# Side chains at the interface of a minibinder and peptidyl-prolyl cis-trans isomerase C

The target was peptidyl-prolyl cis-trans isomerase C.

Target sequence: MADEVHCAHILVKTQKDANHLKERVLAGEDFGALAGEFSSCPSREHGGDLGWFGRGQMVKPFENAAFKAEPGEVCVCRTQFGWHVIKVLEKR

Starting binder sequence: MIIIIRFKAEEPIDKKEAKGLLKLAEKYIKKQLLKFVGIPAIVKVDVDKNGDLVLTVESESDDEELVRDTAMFVFFEFFFYIEYRLKKMKQ

Computed backbone of the complex, before any changes:
Amino acid sequence: MADEVHCAHILVKTQKDANHLKERVLAGEDFGALAGEFSSCPSREHGGDLGWFGRGQMVKPFENAAFKAEPGEVCVCRTQFGWHVIKVLEKR
Amino acid sequence: MIIIIRFKAEEPIDKKEAKGLLKLAEKYIKKQLLKFVGIPAIVKVDVDKNGDLVLTVESESDDEELVRDTAMFVFFEFFFYIEYRLKKMKQ
């Protein structure tokens, strides 16, 4: 079981937009470029990259999605802040 | 309640060099806490003796989990932005 994850995300307002962005990433579009264009978060300035975090450090729905996914996977989750497209880069 | 969150910087941060970014973080985090928690909070973003970022939030909210979740998420977002901006300034 991994203790920390390294991921990037894109925060948007609707599930429809999150699902469309996920499909674009899976089709090969650059995640960082999409984050810069569409994300409502400051991390958009550097590709949506959030760095490493452990359990108990992030809002629970985001944490659950990130720790469930395998490296390279893209998933979507809802938090109180909106809809996140999450790409898990590494786990350790 | 008082919540203190520390993030270890990749490289020690110079408090004087980061001063403007720390104030921007305080303003942004205070705004987001008011938006999602609904109660004004006292926010300080500082650099400790090890060069790591420290967020202090003082809130009168009874909902500790909401305050903590909001503060942690927003601080995570701004922490990597601060490091990114400081690296760009040195290049």

All structures and outcomes described here were predicted by computation, not measured in experiments.

## Helix 2 and the target's Q80, H9 and S43

The first trial made the substitution L66Y in the binder's helix 2, where L66 only grazed the target's Q80. Introduced into the binder, L66Y gave a predicted affinity that was roughly conserved. The tyrosine rested more fully against Q80, apparently to little benefit, and the starting design remained the current lead.

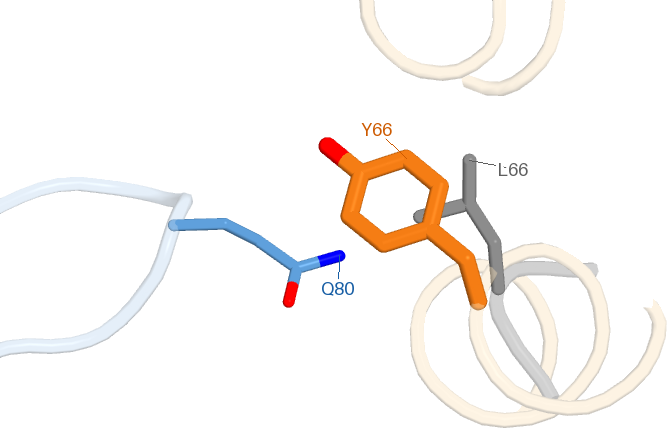
L66Y beside target Q80, with the old side chain in gray, the new one in orange and the target in blue. In every panel, a dashed line is a polar contact in that particular model; the text goes by what most predictions agree on, which may be fewer bonds.

Trial 2 combined D69A/E77I in helix 2. D69 lay against target V59, while E77 hydrogen-bonded to target H9 and S43, including the S43 backbone, and touched C41 and P42. With this pair, the binder was expected to bind less tightly. It could not be placed reliably on the target. Isoleucine cannot make glutamate's side-chain hydrogen bonds, a plausible cause, although the two substitutions were not separated.

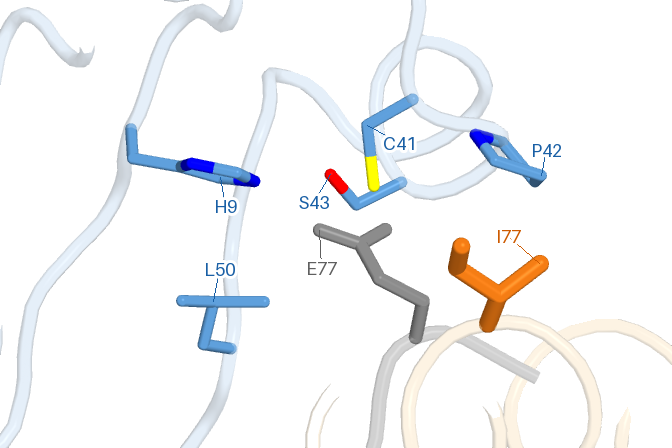
E77I with target H9, C41, P42, S43 and L50.

Trial 3 shortened the same glutamate by one carbon with E77D. Predicted binding was essentially unaffected, and E77 stayed. Aspartate preserved the hydrogen bonds and sat against target C41, S43 and L50, while binder F73 picked up target L11. Either acid seemed able to reach the polar partners.

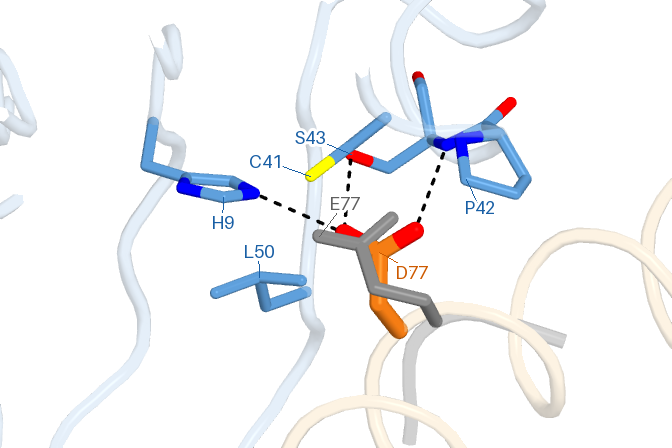
E77D among target H9, C41, P42, S43 and L50.

Trial 4 reversed the charge facing target H9 and S43 with E77R. The computed verdict was much worse binding, and no dependable bound arrangement emerged. Arginine is long and donates hydrogen bonds where a carboxylate accepts them, so it probably mismatched the site in both size and chemistry.

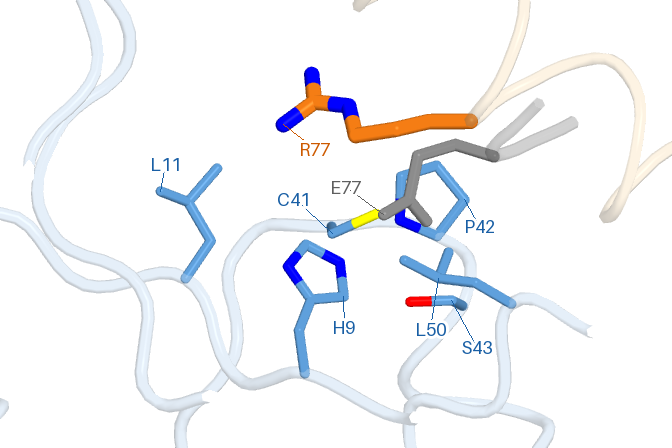
E77R with target H9, L11, C41, P42, S43 and L50.

## The binder's framework and the patch around target M58

Trial 5 paired P12K/T56Y, in a binder loop and strand 3 respectively, where neither original residue had a lasting contact with the target. In the prediction, the pair appeared to be neutral, and it was not kept. Neither new residue engaged the target either. Binder F73 traded target M58 for L11, with no evident consequence.

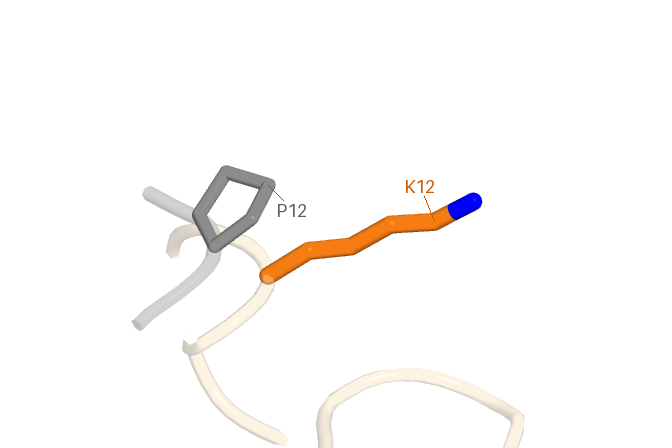
P12K, with no target residue near enough to be drawn.

Trial 6 introduced F7S/F73I. F7, on strand 1, only brushed target Q57, whereas F73, on helix 2, nestled among target H9, C41, M58, F81 and H84. The variant showed poorer predicted binding, and its position on the target was uncertain. A smaller, branched side chain probably could not fill the space of the F73 ring, though F7S may have contributed.

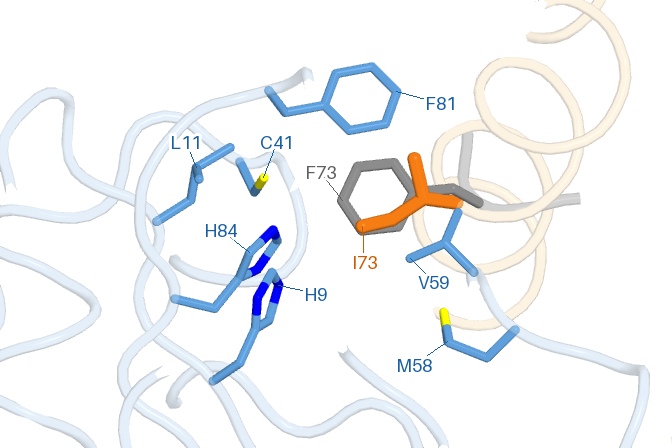
F73I amid target H9, L11, C41, M58, V59, F81 and H84.

## The edge at target E45 and H46

Trial 7 made D69G/Y81N in helix 2, replacing residues that leaned on target V59 and E45, respectively. Together they gave a modelled affinity close to that of the current lead. G69 only skimmed target V59, Q80 and F81, N81 hydrogen-bonded to target H46, and binder F80 reached target D49. Either losses and gains cancelled, or neither original side chain mattered much.

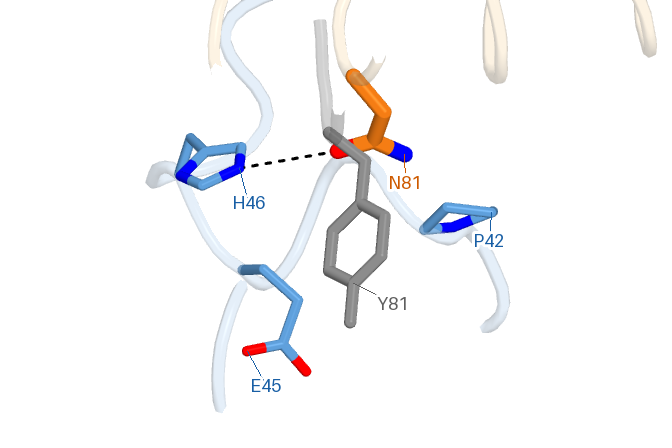
Y81N near target P42, E45 and H46.

Trial 8 changed only the tyrosine beside target E45. With Y81H, the binder was expected to bind about as tightly. Histidine lay against target H46 and hydrogen-bonded to it, and binder F80 again met target D49. A new hydrogen bond may bring little when it merely replaces one to water. The starting design was still the current lead.

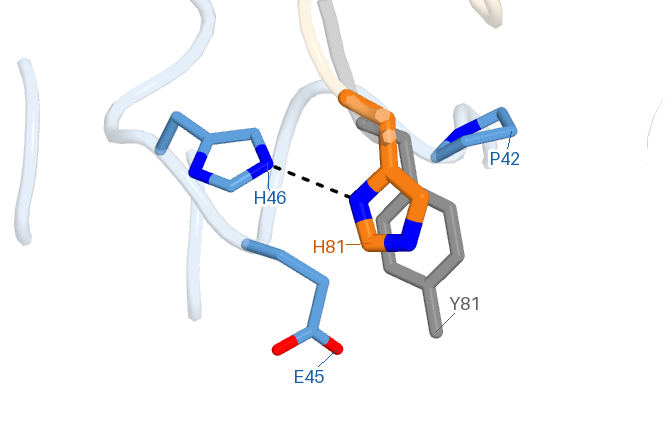
Y81H near target P42, E45 and H46.

## Around target Q57 and F81

Trial 9 replaced two binder phenylalanines with F7R/F76Q. F7 made glancing contact with target Q57, and F76, on helix 2, lay across target F53, Q57 and M58. Predicted binding improved greatly, and this variant became the current lead.

R7 settled against Q57 and hydrogen-bonded to its backbone. Q76 still touched F53 and M58 but also hydrogen-bonded to the backbone of target L50 and W52, while binder F80 gained target H46 and D49. The likely explanation was that this partly hydrophobic surface also offered backbone groups that phenylalanine could not satisfy. This trial alone could not divide the credit.

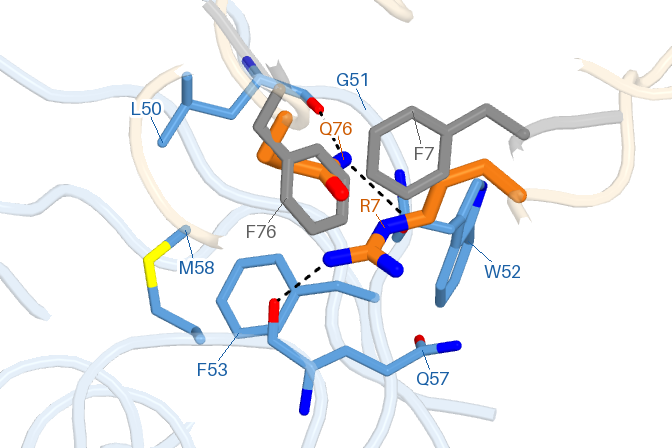
F7R/F76Q with target L50, G51, W52, F53, Q57 and M58.

Trial 10 added V74Y in helix 2, where valine had made no consistent target contact. The computed verdict was improved binding, and Y74 joined R7 and Q76 in the current lead. The tyrosine reached target F81, and binder E77 fitted more closely against target S43. The larger ring presumably spanned a gap that valine could not.

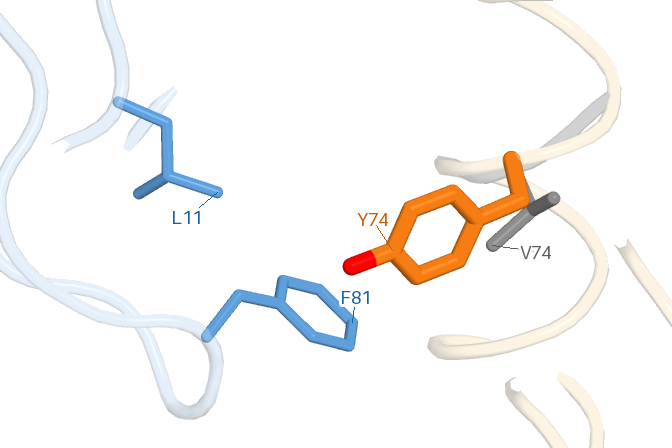
V74Y beside target L11 and F81.

Trial 11 tested M72N in helix 2, where methionine now touched target Q57, M58 and V59. In the prediction, M72N appeared to compromise binding, so M72 stayed. Asparagine retained only Q57, suggesting that a short, polar side chain was a poor substitute for a flexible, nonpolar one here.

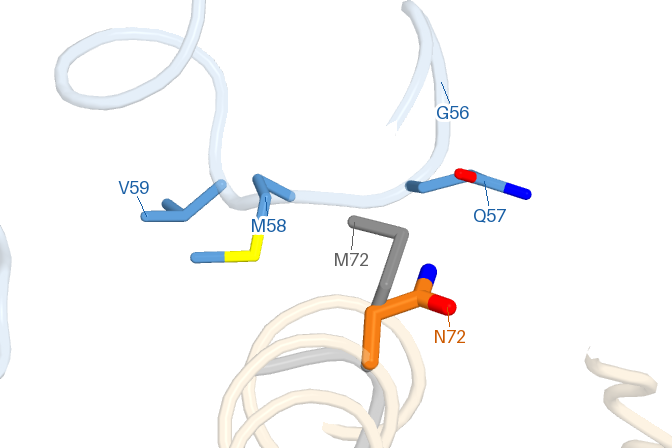
M72N with target G56, Q57, M58 and V59.

Trial 12 made R7M, replacing the arginine that lay along target Q57 and bonded to its backbone. The variant showed far poorer predicted binding. Methionine found no stable target contact, and binder E77 lost its close fit against target S43. Because Q76 was unchanged, this isolated the importance of R7, most likely through its charged, hydrogen-bonding tip.

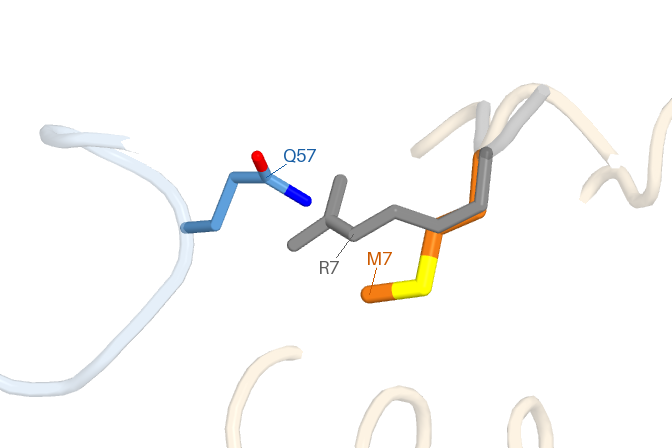
R7M beside target Q57.

Trial 13 moved to helix 1 with F36Y, adding a hydroxyl to a ring that rested on target F81. The substitution left the predicted affinity about where it was and was not carried forward. Tyrosine made the same contact, so the ring seemed sufficient with or without the hydroxyl.

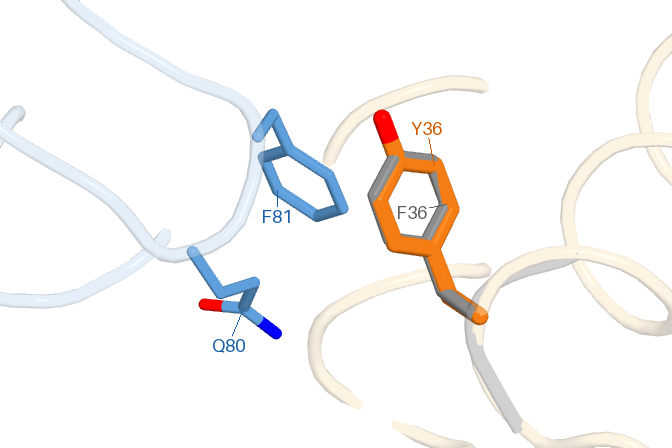
F36Y next to target Q80 and F81.

Trial 14 combined M72F/Y74Q, at binder positions that touched target Q57, M58 and V59 in the first case and target F81 in the second. With both, the binder was expected to bind much less tightly. F72 reached only Q57, Q74 scarcely met F81, and binder E77 sat less snugly on target S43. Both substitutions plausibly cost nonpolar contact, in keeping with the earlier single changes, but their shares were unknown.

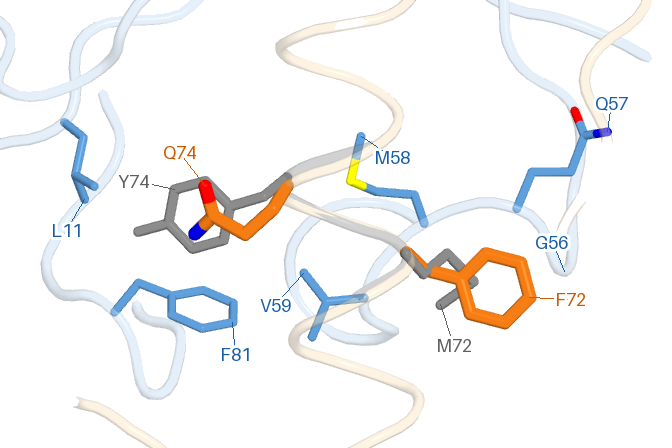
M72F/Y74Q with target L11, G56, Q57, M58, V59 and F81.

Trial 15 made D69L at the aspartate beside target V59. Predicted binding suffered badly. Leucine kept V59 and added target Q80, while binder E77 gained target P42 and binder Q76 lost target F53. These contacts did not readily explain so large a drop. Since glycine had been tolerated alongside Y81N, added hydrophobic bulk seemed a likelier cause than the missing charge.

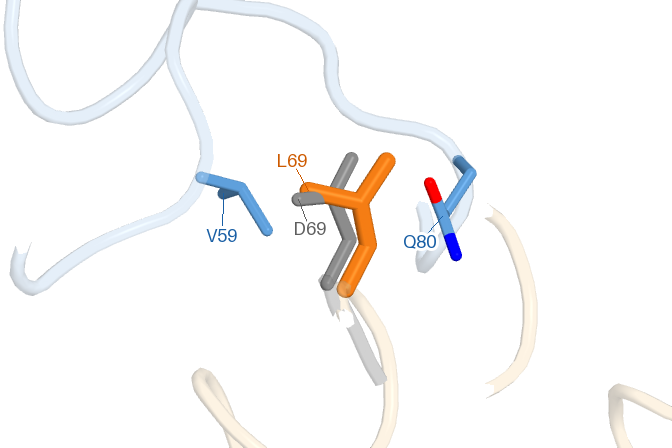
D69L near target V59 and Q80.

Trial 16 introduced R7W/Q76I, replacing the side chains that bonded to the target backbone at Q57 and at L50 and W52. The computed verdict was much weaker binding, and the current lead stood. W7 lay against target F53 and Q57 and I76 against M58, but the backbone hydrogen bonds were gone. Binder M72 also lost target M58, and E77 loosened against target S43. Hydrophobic contact apparently could not replace those bonds.

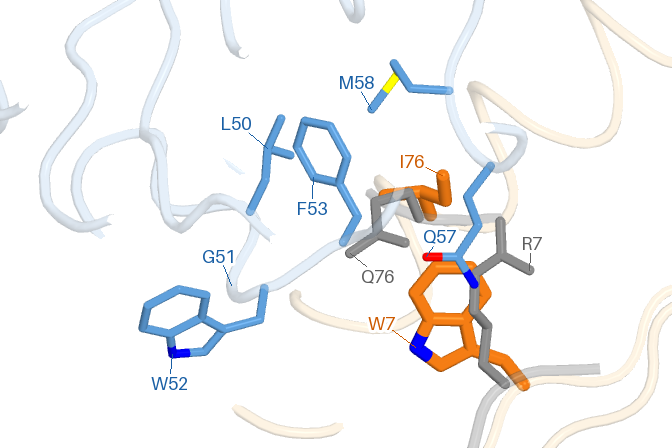
R7W/Q76I with target L50, G51, W52, F53, Q57 and M58.

## Around target L50 and S43

Trial 17 made F80A in helix 2, removing a ring that spread over target H46, D49, L50 and G51. In the prediction, F80A appeared to boost binding, and it entered the current lead. Alanine touched only L50, and binder M72, F78 and Y81 lost contact with target M58, P42 and H46, respectively. Those losses did not explain the gain. Perhaps the ring had crowded the interface, or alanine's preference for helices helped.

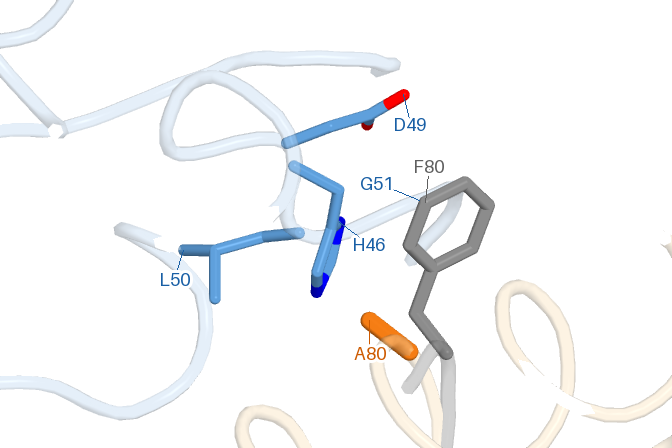
F80A facing target H46, D49, L50 and G51.

Trial 18 repeated E77D in this new background, where E77 hydrogen-bonded to target H9 and S43 and lay against C41, S43 and L50. The variant showed essentially unchanged predicted binding, and E77 was retained. Aspartate reproduced these contacts, while binder F78 and Y81 both met target P42. Again the carboxylate seemed to matter more than side-chain length.

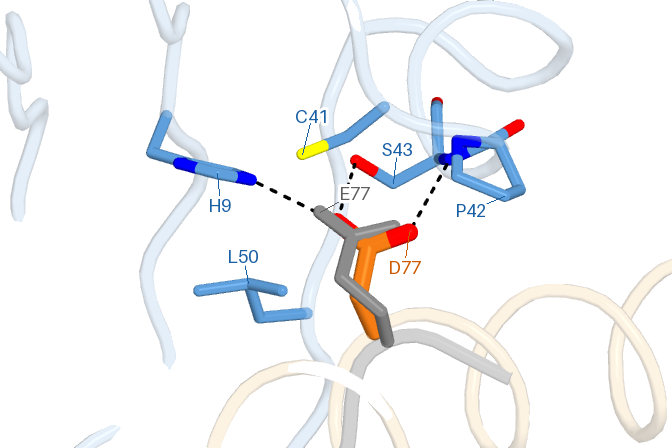
E77D with target H9, C41, P42, S43 and L50.

Trial 19 revisited E77R at the same partner of target H9 and S43. Introduced into the current lead, it gave a predicted affinity that was severely compromised. Arginine touched only target L50 and made none of the hydrogen bonds. Binder F73 lost target C41, although binder Y81 gained target P42. Taken together, the variants at position 77 suggested a need for a hydrogen-bond acceptor.

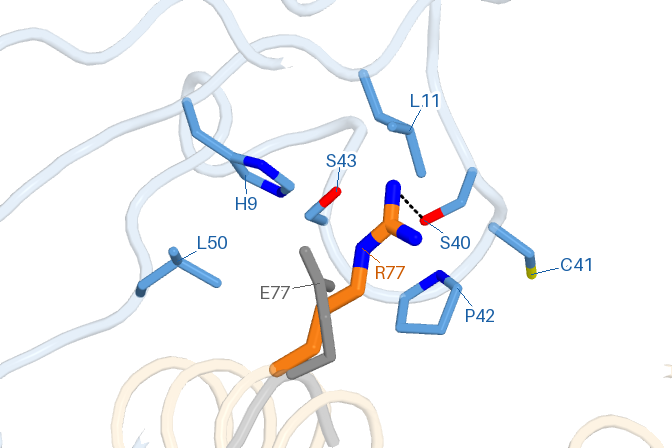
E77R with target H9, L11, S40, C41, P42, S43 and L50.

## The interface as a whole

The best design overall came from trial 17 and carried F7R/V74Y/F76Q/F80A. It was predicted to bind far better than the start, with a confidently modelled interface that also included a salt bridge between binder E10 and target R92.

Final binder sequence: MIIIIRRKAEEPIDKKEAKGLLKLAEKYIKKQLLKFVGIPAIVKVDVDKNGDLVLTVESESDDEELVRDTAMFYFQEFFAYIEYRLKKMKQ

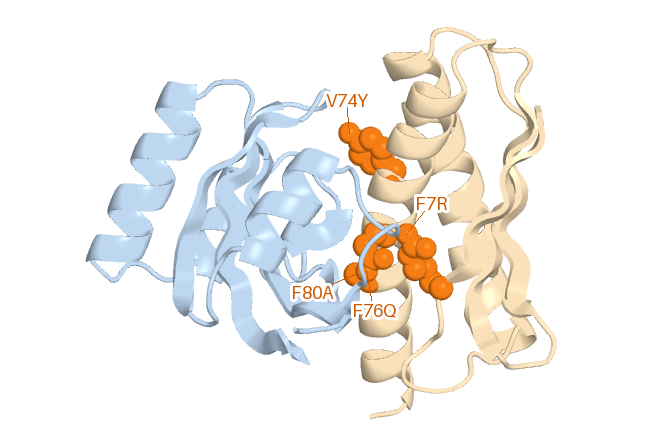
The whole final complex, with the target in pale blue, the binder in pale orange and side chains that differ from the start as orange spheres.

The predictions favored a binder that combined well-placed hydrogen bonds with nonpolar packing. On the polar side, that meant arginine at binder position 7 for the backbone of target Q57, and glutamate or aspartate at 77 for target H9 and S43. Glutamine at 76 paired with the backbone of target L50 and W52, although it was never varied alone.

For packing, they favored tyrosine at binder position 74 against target F81, methionine at 72 beside target Q57, and probably phenylalanine at 73 among target H9, C41, M58, F81 and H84. Alanine was preferred to phenylalanine at binder position 80, while positions 36, 66 and 81 tolerated the substitutions tried.

The predictions argued against arginine at binder position 77, leucine at 69, asparagine at 72, and hydrophobic replacements for the side chains that bonded to the target's backbone. On this target, they favored matching the chemistry of each patch over simply touching more of it.